The starting design is a 69-residue minibinder that lays two helices and a strand against an acyl dehydratase from Chloroflexota.

Target sequence: MCETMLGSLPALTMKITEQQLYDYADVSQDTNPLHLDKEFAETTTFGDRIAHGMLTLSLIYEMMTSQFGLDWIESGSLKVRFKGPAYIGDVIESYGKVEKWHEERNRRFIECSVGIINGRDNQEIITGTAKLQIDLLAASLNN

Starting binder sequence: MEIKEEWKEALRENGSGESIRIAAKYFAAYLHKKGEIVEEEDEDEDEDDEEVVLDNKTFKATVTARAIF

This is the structural model for those sequences.
Amino acid sequence: MCETMLGSLPALTMKITEQQLYDYADVSQDTNPLHLDKEFAETTTFGDRIAHGMLTLSLIYEMMTSQFGLDWIESGSLKVRFKGPAYIGDVIESYGKVEKWHEERNRRFIECSVGIINGRDNQEIITGTAKLQIDLLAASLNN
Amino acid sequence: MEIKEEWKEALRENGSGESIRIAAKYFAAYLHKKGEIVEEEDEDEDEDDEEVVLDNKTFKATVTARAIF
């Protein structure tokens, strides 16, 4: 802690289910048949329905929220690329690592590499960078 | 609007990883629904993956490629 913050973040997993796709489509208002209509999806190069990319990305939000709390919620940003699908029945796993940080005045700026791996084929389906700031004064005052 | 406060409240409940998972899903869905998606049609090619930038501070999502996933 005192010398470096470099290190891996605890991984999370999520199993993709058909019900998740329907629920997510309702909440997000993304009813693209690629996610919902099996016959349509079978005609695509994916060959079956796939999870919404933002649904799979939500596991990264969960990992970052669990690790960094209010600092992530208040200051976080995420830049990612979607690289592949997750199908119903797949188990996906998040990963993250603090790559670098610096301090400026009373804030610590943290940059992490983050991503999602699909357990079906061990391929990365999301890769990217997450950034956040820890307000060192506010954290001290709230304790 | 109130979704960010629900996310913070889930964090304050301090007990349930399931609460955080649910809140993260709803927050992602909120950004998905509210996000401004800009597709770059240009091309040329070998531009292979969709890139998404999300900013919690402004509640914005910007997509610099196709938002197919």

The binder's first helix rests on the target around Leu70 and Ile73, and its second runs past the target's Glu62, Tyr61 and Val27. Its strand pairs with the target's strand from Leu78 to Phe82. All structures and outcomes here come from computational prediction, not measurement. Every mutation is in the binder, and the best design so far is called the current lead.

## Candidate 1

Ala28→Leu changes a helix residue touching the target's Ser58, and Leu54→Ile a strand residue touching its Met54, Leu57, Tyr61 and Leu78. With both applied, predicted binding goes up, and this becomes the current lead. Leu28 reaches the target's Met54, Leu57, Ser58 and Tyr61, while Ile54 gives up the first two. The helix may now fill this largely hydrophobic patch better.

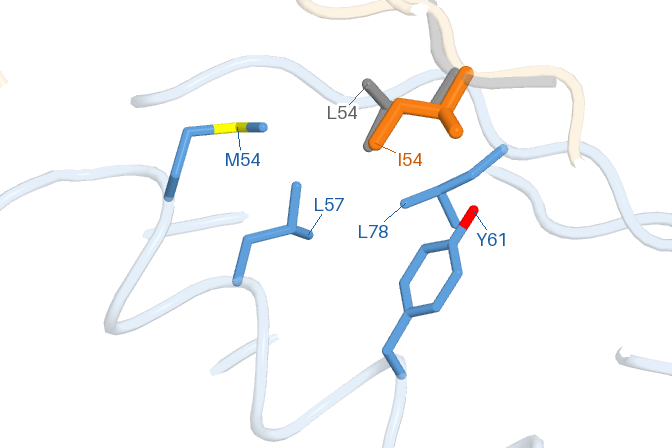
Leu54→Ile beside the target's Met54, Leu57, Tyr61 and Leu78, with the old side chain gray, the new one orange and the target's residues blue. Only one of the repeated predictions is pictured each time, with dashes for its possible hydrogen bonds; some don't hold up in repeat predictions, and the text doesn't count them.

## Candidate 2

Ile20→Ser alters a contact with the target's Glu62 and Thr65. Asn56→Trp replaces a loop residue hydrogen-bonded to the target's Tyr61 and the backbone of Trp72 and Gly76. The variant behaves in the model as a severely compromised binder. No reliable placement emerges; lost helix packing or a bulky ring in a polar niche could be responsible.

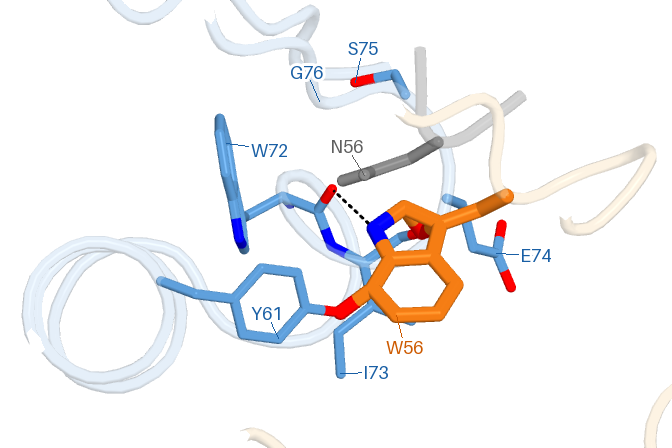
Asn56→Trp near the target's Tyr61, Trp72 and Gly76.

## Candidate 3

Glu50→Asp shortens a residue whose backbone pairs with the target's Phe82, and Lys57→Gly removes a side chain grazing its Glu74 and Gly76. The variant is predicted to engage the target far less strongly than the current lead. Its position is uncertain. Both mutations might unsettle the loops flanking the strand.

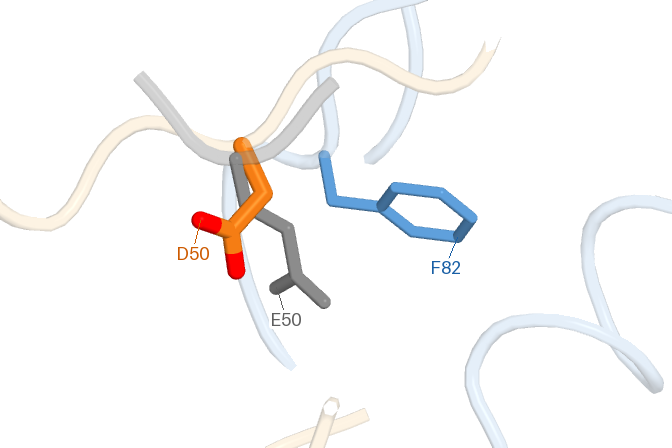
Glu50→Asp beside the target's Phe82.

## Candidate 4

Glu50→Gln and Val52→Ala change residues that lean on the target's Phe82 and bond to its backbone at Phe82 and Val80, respectively. Expected binding rises, and both are carried forward. The contacts stay the same and do not explain the gain, but the backbone pairing evidently accommodates these side chains.

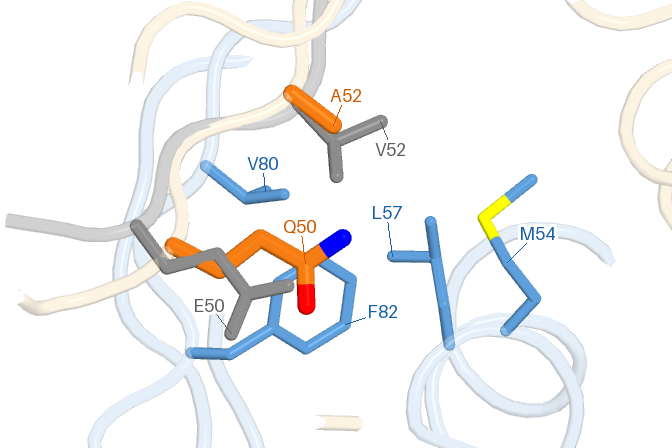
Val52→Ala and Glu50→Gln near the target's Val80 and Phe82.

## Candidate 5

Phe27→Tyr, Asp55→Asn and Ile68→Phe alter, in turn, a contact with the target's Tyr61, a glancing approach to its Gly76 and Ser77, and a contact with its Phe46. The result is modelled as a much poorer binder. Without a dependable bound structure, the three effects cannot be separated.

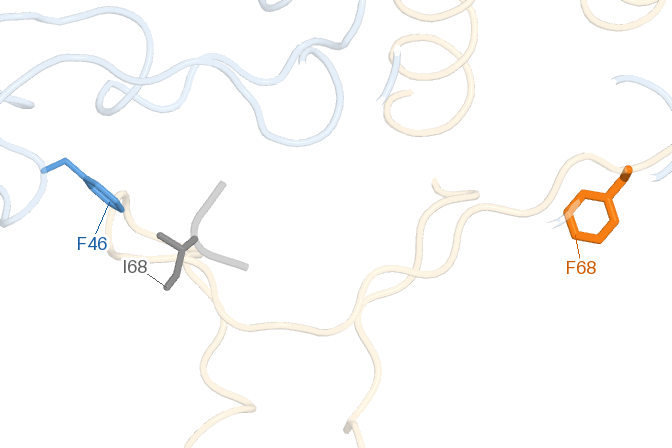
Ile68→Phe near the target's Phe46, with the variant laid onto the earlier design's pose.

## Candidate 6

Ile20→Leu reshapes the side chain against the target's Glu62 and Thr65, and Asp55→Asn again removes a charge near its Gly76 and Ser77. Predicted engagement is far weaker than the current lead's, with no settled placement. Asn55 is shared with the previous candidate, which makes it suspect, although it is never tested alone.

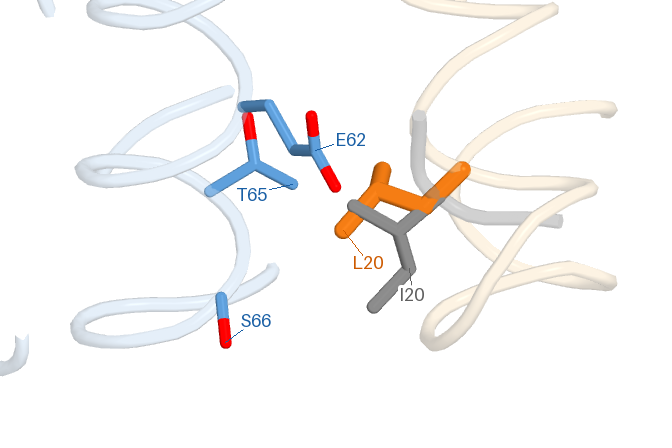
Ile20→Leu beside the target's Glu62, Thr65 and Ser66.

## Candidate 7

Lys8→Glu reverses a charge that pairs with the target's Glu74, beside Leu70 and Ile73. Phe69→His changes the terminal ring lying against the target's Phe46, Ile50 and Phe82. Computed binding goes down. Glu8 faces a like charge and His69 finds no lasting contact, so repulsion and lost hydrophobic packing may both contribute.

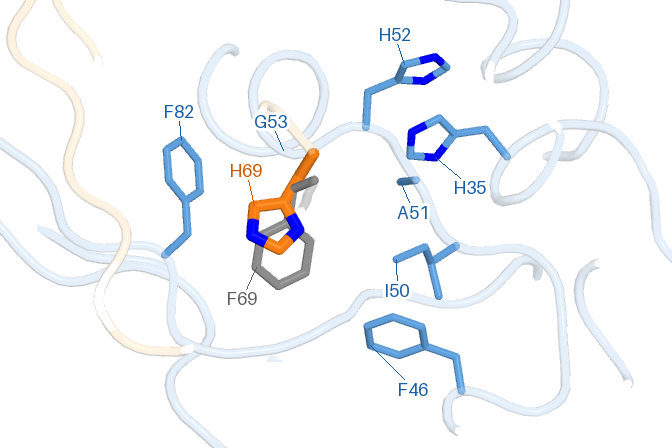
Phe69→His near the target's Phe46, Ile50 and Phe82.

## Candidate 8

Lys8→Glu again replaces the partner of the target's Glu74, now with Lys33→Val, at a position touching its Ser28 and Gln29. The model treats this variant as a weaker binder. Val33 keeps both contacts, while Glu8 sits close to the target's Glu74. Two declines sharing this mutation suggest that the salt bridge matters.

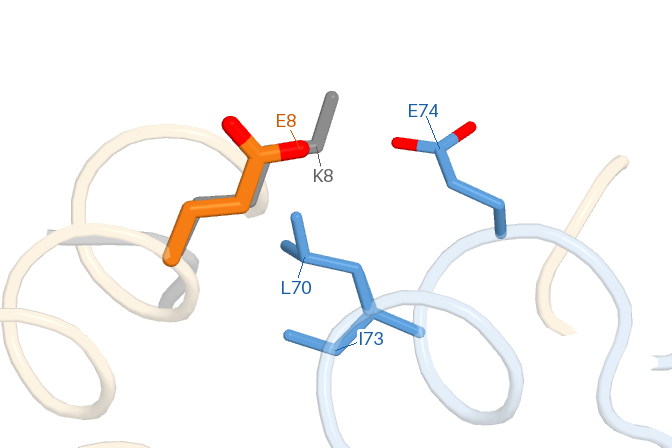
Lys8→Glu beside the target's Leu70, Ile73 and Glu74.

## Candidate 9

Ala24→Val enlarges a residue against the target's Tyr61 and Glu62. Asn56→Pro replaces the link to its Tyr61, Trp72 and Gly76, and Lys57→Glu reverses a charge just brushing its Glu74. The variant is expected to engage far less strongly than the current lead. No trustworthy complex results. Proline lacks both asparagine's side-chain amide and a backbone NH, a plausible handicap here.

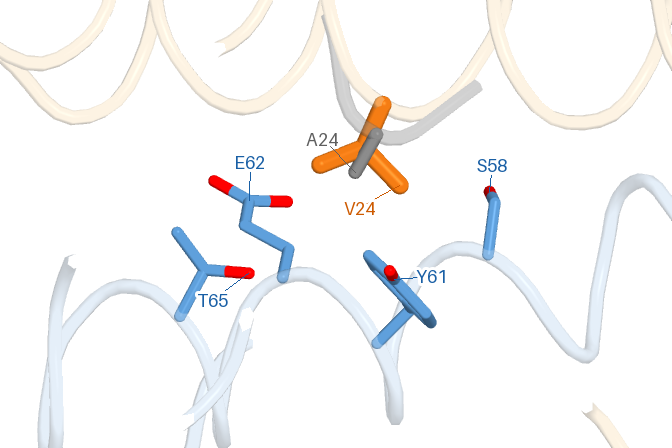
Ala24→Val among the target's Ser58, Tyr61, Glu62 and Thr65.

## Candidate 10

Lys25→Ile changes a contact with the target's Tyr24 and Leu55, while Asn56→Pro again replaces the residue bonded to its Tyr61, Trp72 and Gly76. Predicted binding falls sharply, and the binder has no clear placement. The recurrence with a different companion mutation points toward the loss of Asn56.

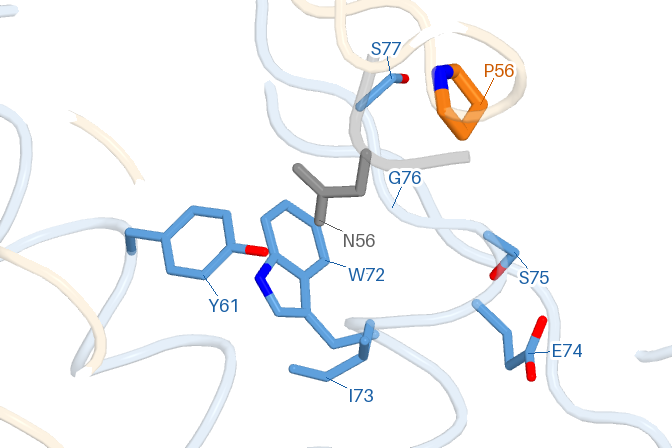
Asn56→Pro near the target's Tyr61, Trp72 and Gly76.

## Candidate 11

Leu11→Lys adds charge against the target's Gly69 and Leu70, Lys33→Ile removes it beside Ser28 and Gln29, and Asn56→Leu changes the partner of the target's Tyr61. This is computed to be a greatly impaired binder, again with an uncertain position. Leucine approximates asparagine's size but lacks its polar amide, so size alone may not suffice.

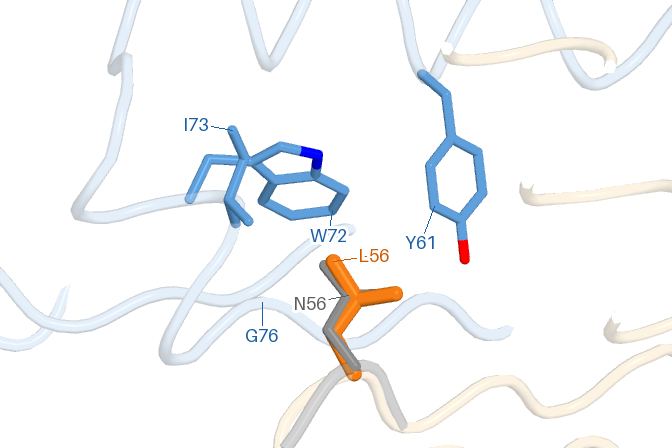
Asn56→Leu near the target's Tyr61, Trp72, Ile73 and Gly76.

## Candidate 12

Leu11→Val trims the contact with the target's Gly69 and Leu70, while Lys34→Glu and Glu36→Arg reverse charges with no persistent target contact. The variant is predicted to engage more strongly and becomes the current lead.

Val11 keeps its neighbours, and positions 34 and 36 remain off the interface. The binder's Ala29 gains a hydrogen bond to the target's Tyr24, which His32 releases, and the binder's His32 and Lys33 bond to the backbone of the target's Ser28. The second helix may be seated better, though no single mutation can be credited.

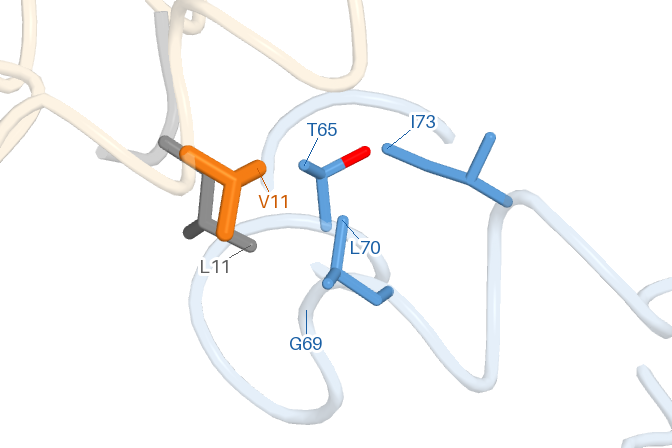
Leu11→Val beside the target's Gly69, Leu70 and Ile73.

## Candidate 13

Ile20→Ser shrinks the residue against the target's Glu62 and Thr65, and Tyr30→Leu replaces a ring on its Val27. With these applied, modelled binding drops steeply. Ser20 loses its contacts, Leu30 only skims the target's Val27, and the binder's Arg21 loses its bond to the target's Thr13. Reduced packing probably loosens the helix.

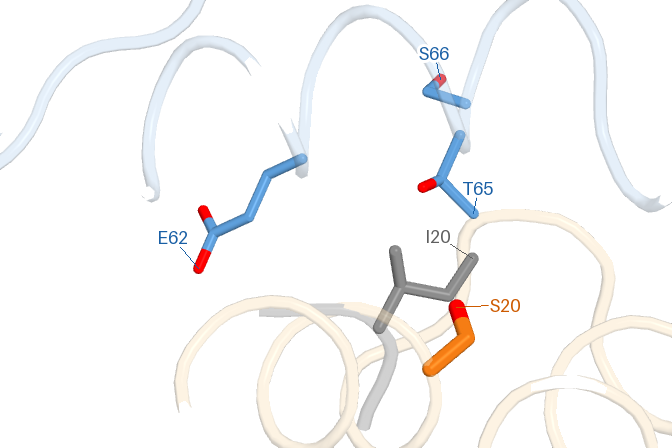
Ile20→Ser near the target's Glu62, Thr65 and Ser66.

## Candidate 14

Ala24→Val, facing the target's Tyr61 and Glu62, is paired with Asn56→Pro at the link to its Tyr61, Trp72 and Gly76. The variant behaves as a much weaker binder in the prediction. Val24 touches the target's Ser58 and Tyr61, Pro56 makes no stable contact, and the binder's Phe27 leaves that tyrosine. Disrupted recognition around the target's Tyr61 is a likely cause.

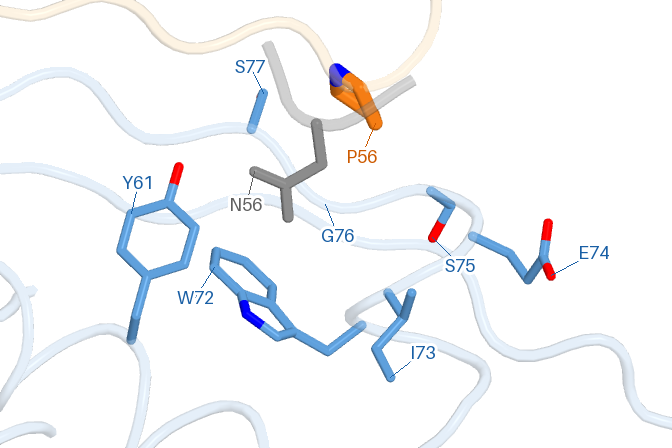
Asn56→Pro beside the target's Tyr61 and its Trp72 to Ser77 segment.

## Candidate 15

Arg21→Asn replaces a residue that forms a salt bridge with the target's Glu62 and reaches its Met14 and Thr13 backbone. Tyr26→Gln changes a contact with the target's Val27. Computed engagement is far below the current lead's. Asn21 hydrogen-bonds to the target's Glu62 but lacks arginine's charge and reach, and Gln26 loses contact. Either loss could contribute.

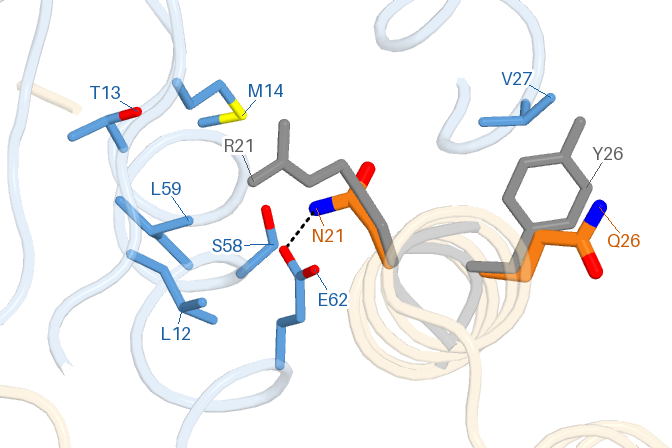
Arg21→Asn and Tyr26→Gln with the target's Thr13, Met14, Val27 and Glu62.

## Candidate 16

Trp7→Leu replaces a ring touching the target's Tyr61, Thr65, Trp72 and Ile73. His32→Gln alters a contact with its Ser28 and Asp30, and Asn56→Pro the link to its Tyr61, Trp72 and Gly76. Expected binding goes far down. Leu7 retains only the target's Tyr61 and Ile73, and Pro56 makes contact without hydrogen bonds. Gln32 bonds to the target's Tyr24 and Asp30, apparently without compensating.

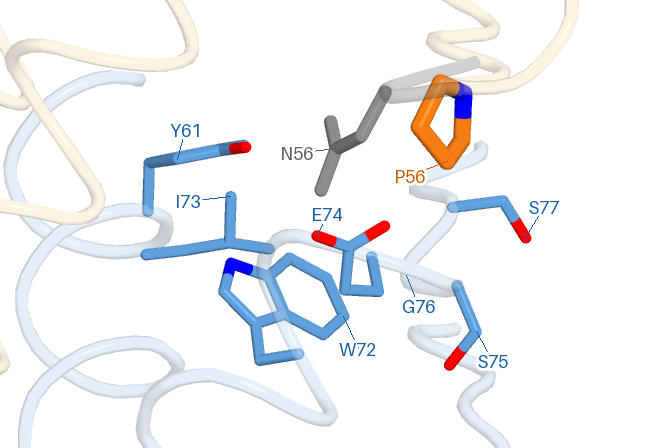
Asn56→Pro with the target's Tyr61, Ser75, Gly76 and Ser77.

## Candidate 17

Gly17→Arg adds a side chain at the fringe of the target's Glu62, Tyr26→Asp replaces a ring on its Val27, and Gln50→Arg changes the partner of its Phe82. The variant is modelled as a poorer binder. Arg17 makes little contact and Arg50 preserves the backbone pairing. The binder's Asp26 and Tyr30 both lose the target's Val27, which may explain the decline.

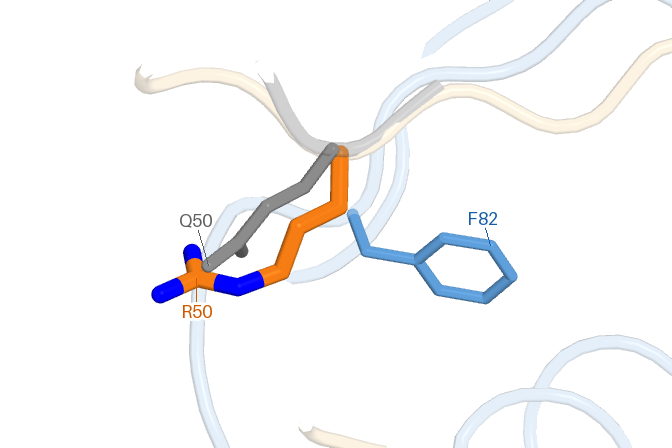
Gln50→Arg beside the target's Phe82.

## The resulting design

Candidate 12 is the best overall, with a confidently modelled interface and much stronger predicted binding than the start. It carries Leu11→Val, Ala28→Leu, Lys34→Glu, Glu36→Arg, Glu50→Gln, Val52→Ala and Leu54→Ile.

Final binder sequence: MEIKEEWKEAVRENGSGESIRIAAKYFLAYLHKEGRIVEEEDEDEDEDDQEAVIDNKTFKATVTARAIF

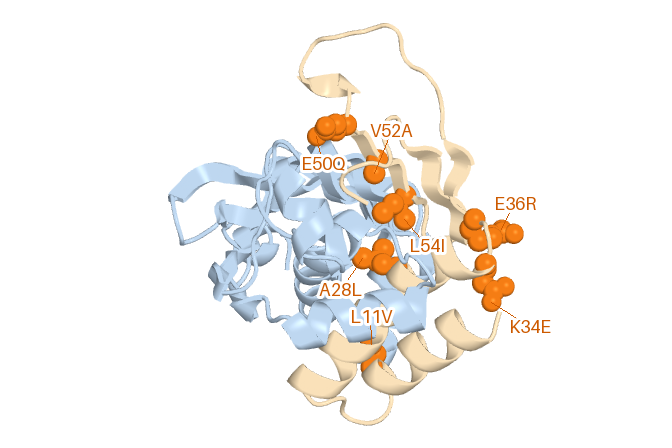
The final complex, with the target pale blue, the binder pale orange and side chains that differ from the start as orange spheres.

## What the target asks of a binder

Since the mutations come in groups, preferences at single positions are inferences. The predictions favor hydrophobic packing around the target's Met54, Leu57 and Tyr61, supplied by the binder's Leu28 and Ile54, with Trp7 and Phe27 also meeting that tyrosine. They favor Ile20 against the target's Thr65, a small residue at binder position 24, and aromatic rings at 26 and 30 over the target's Val27 and at 69 near its Phe82.

The preferred polar partners are the binder's Lys8 for the target's Glu74, Arg21 for its Glu62, and Asn56 for its Tyr61 and nearby backbone. Binder positions 50, 52 and 54, best seen as Gln, Ala and Ile, supply the backbone pairing with the target's strand.

The predictions argue against an acid facing the target's Glu74, polar replacements for Tyr26, and changes to Ile20 or Asp55. Most consistently, they favor keeping Asn56: every candidate with tryptophan, proline or leucine there has far weaker predicted binding.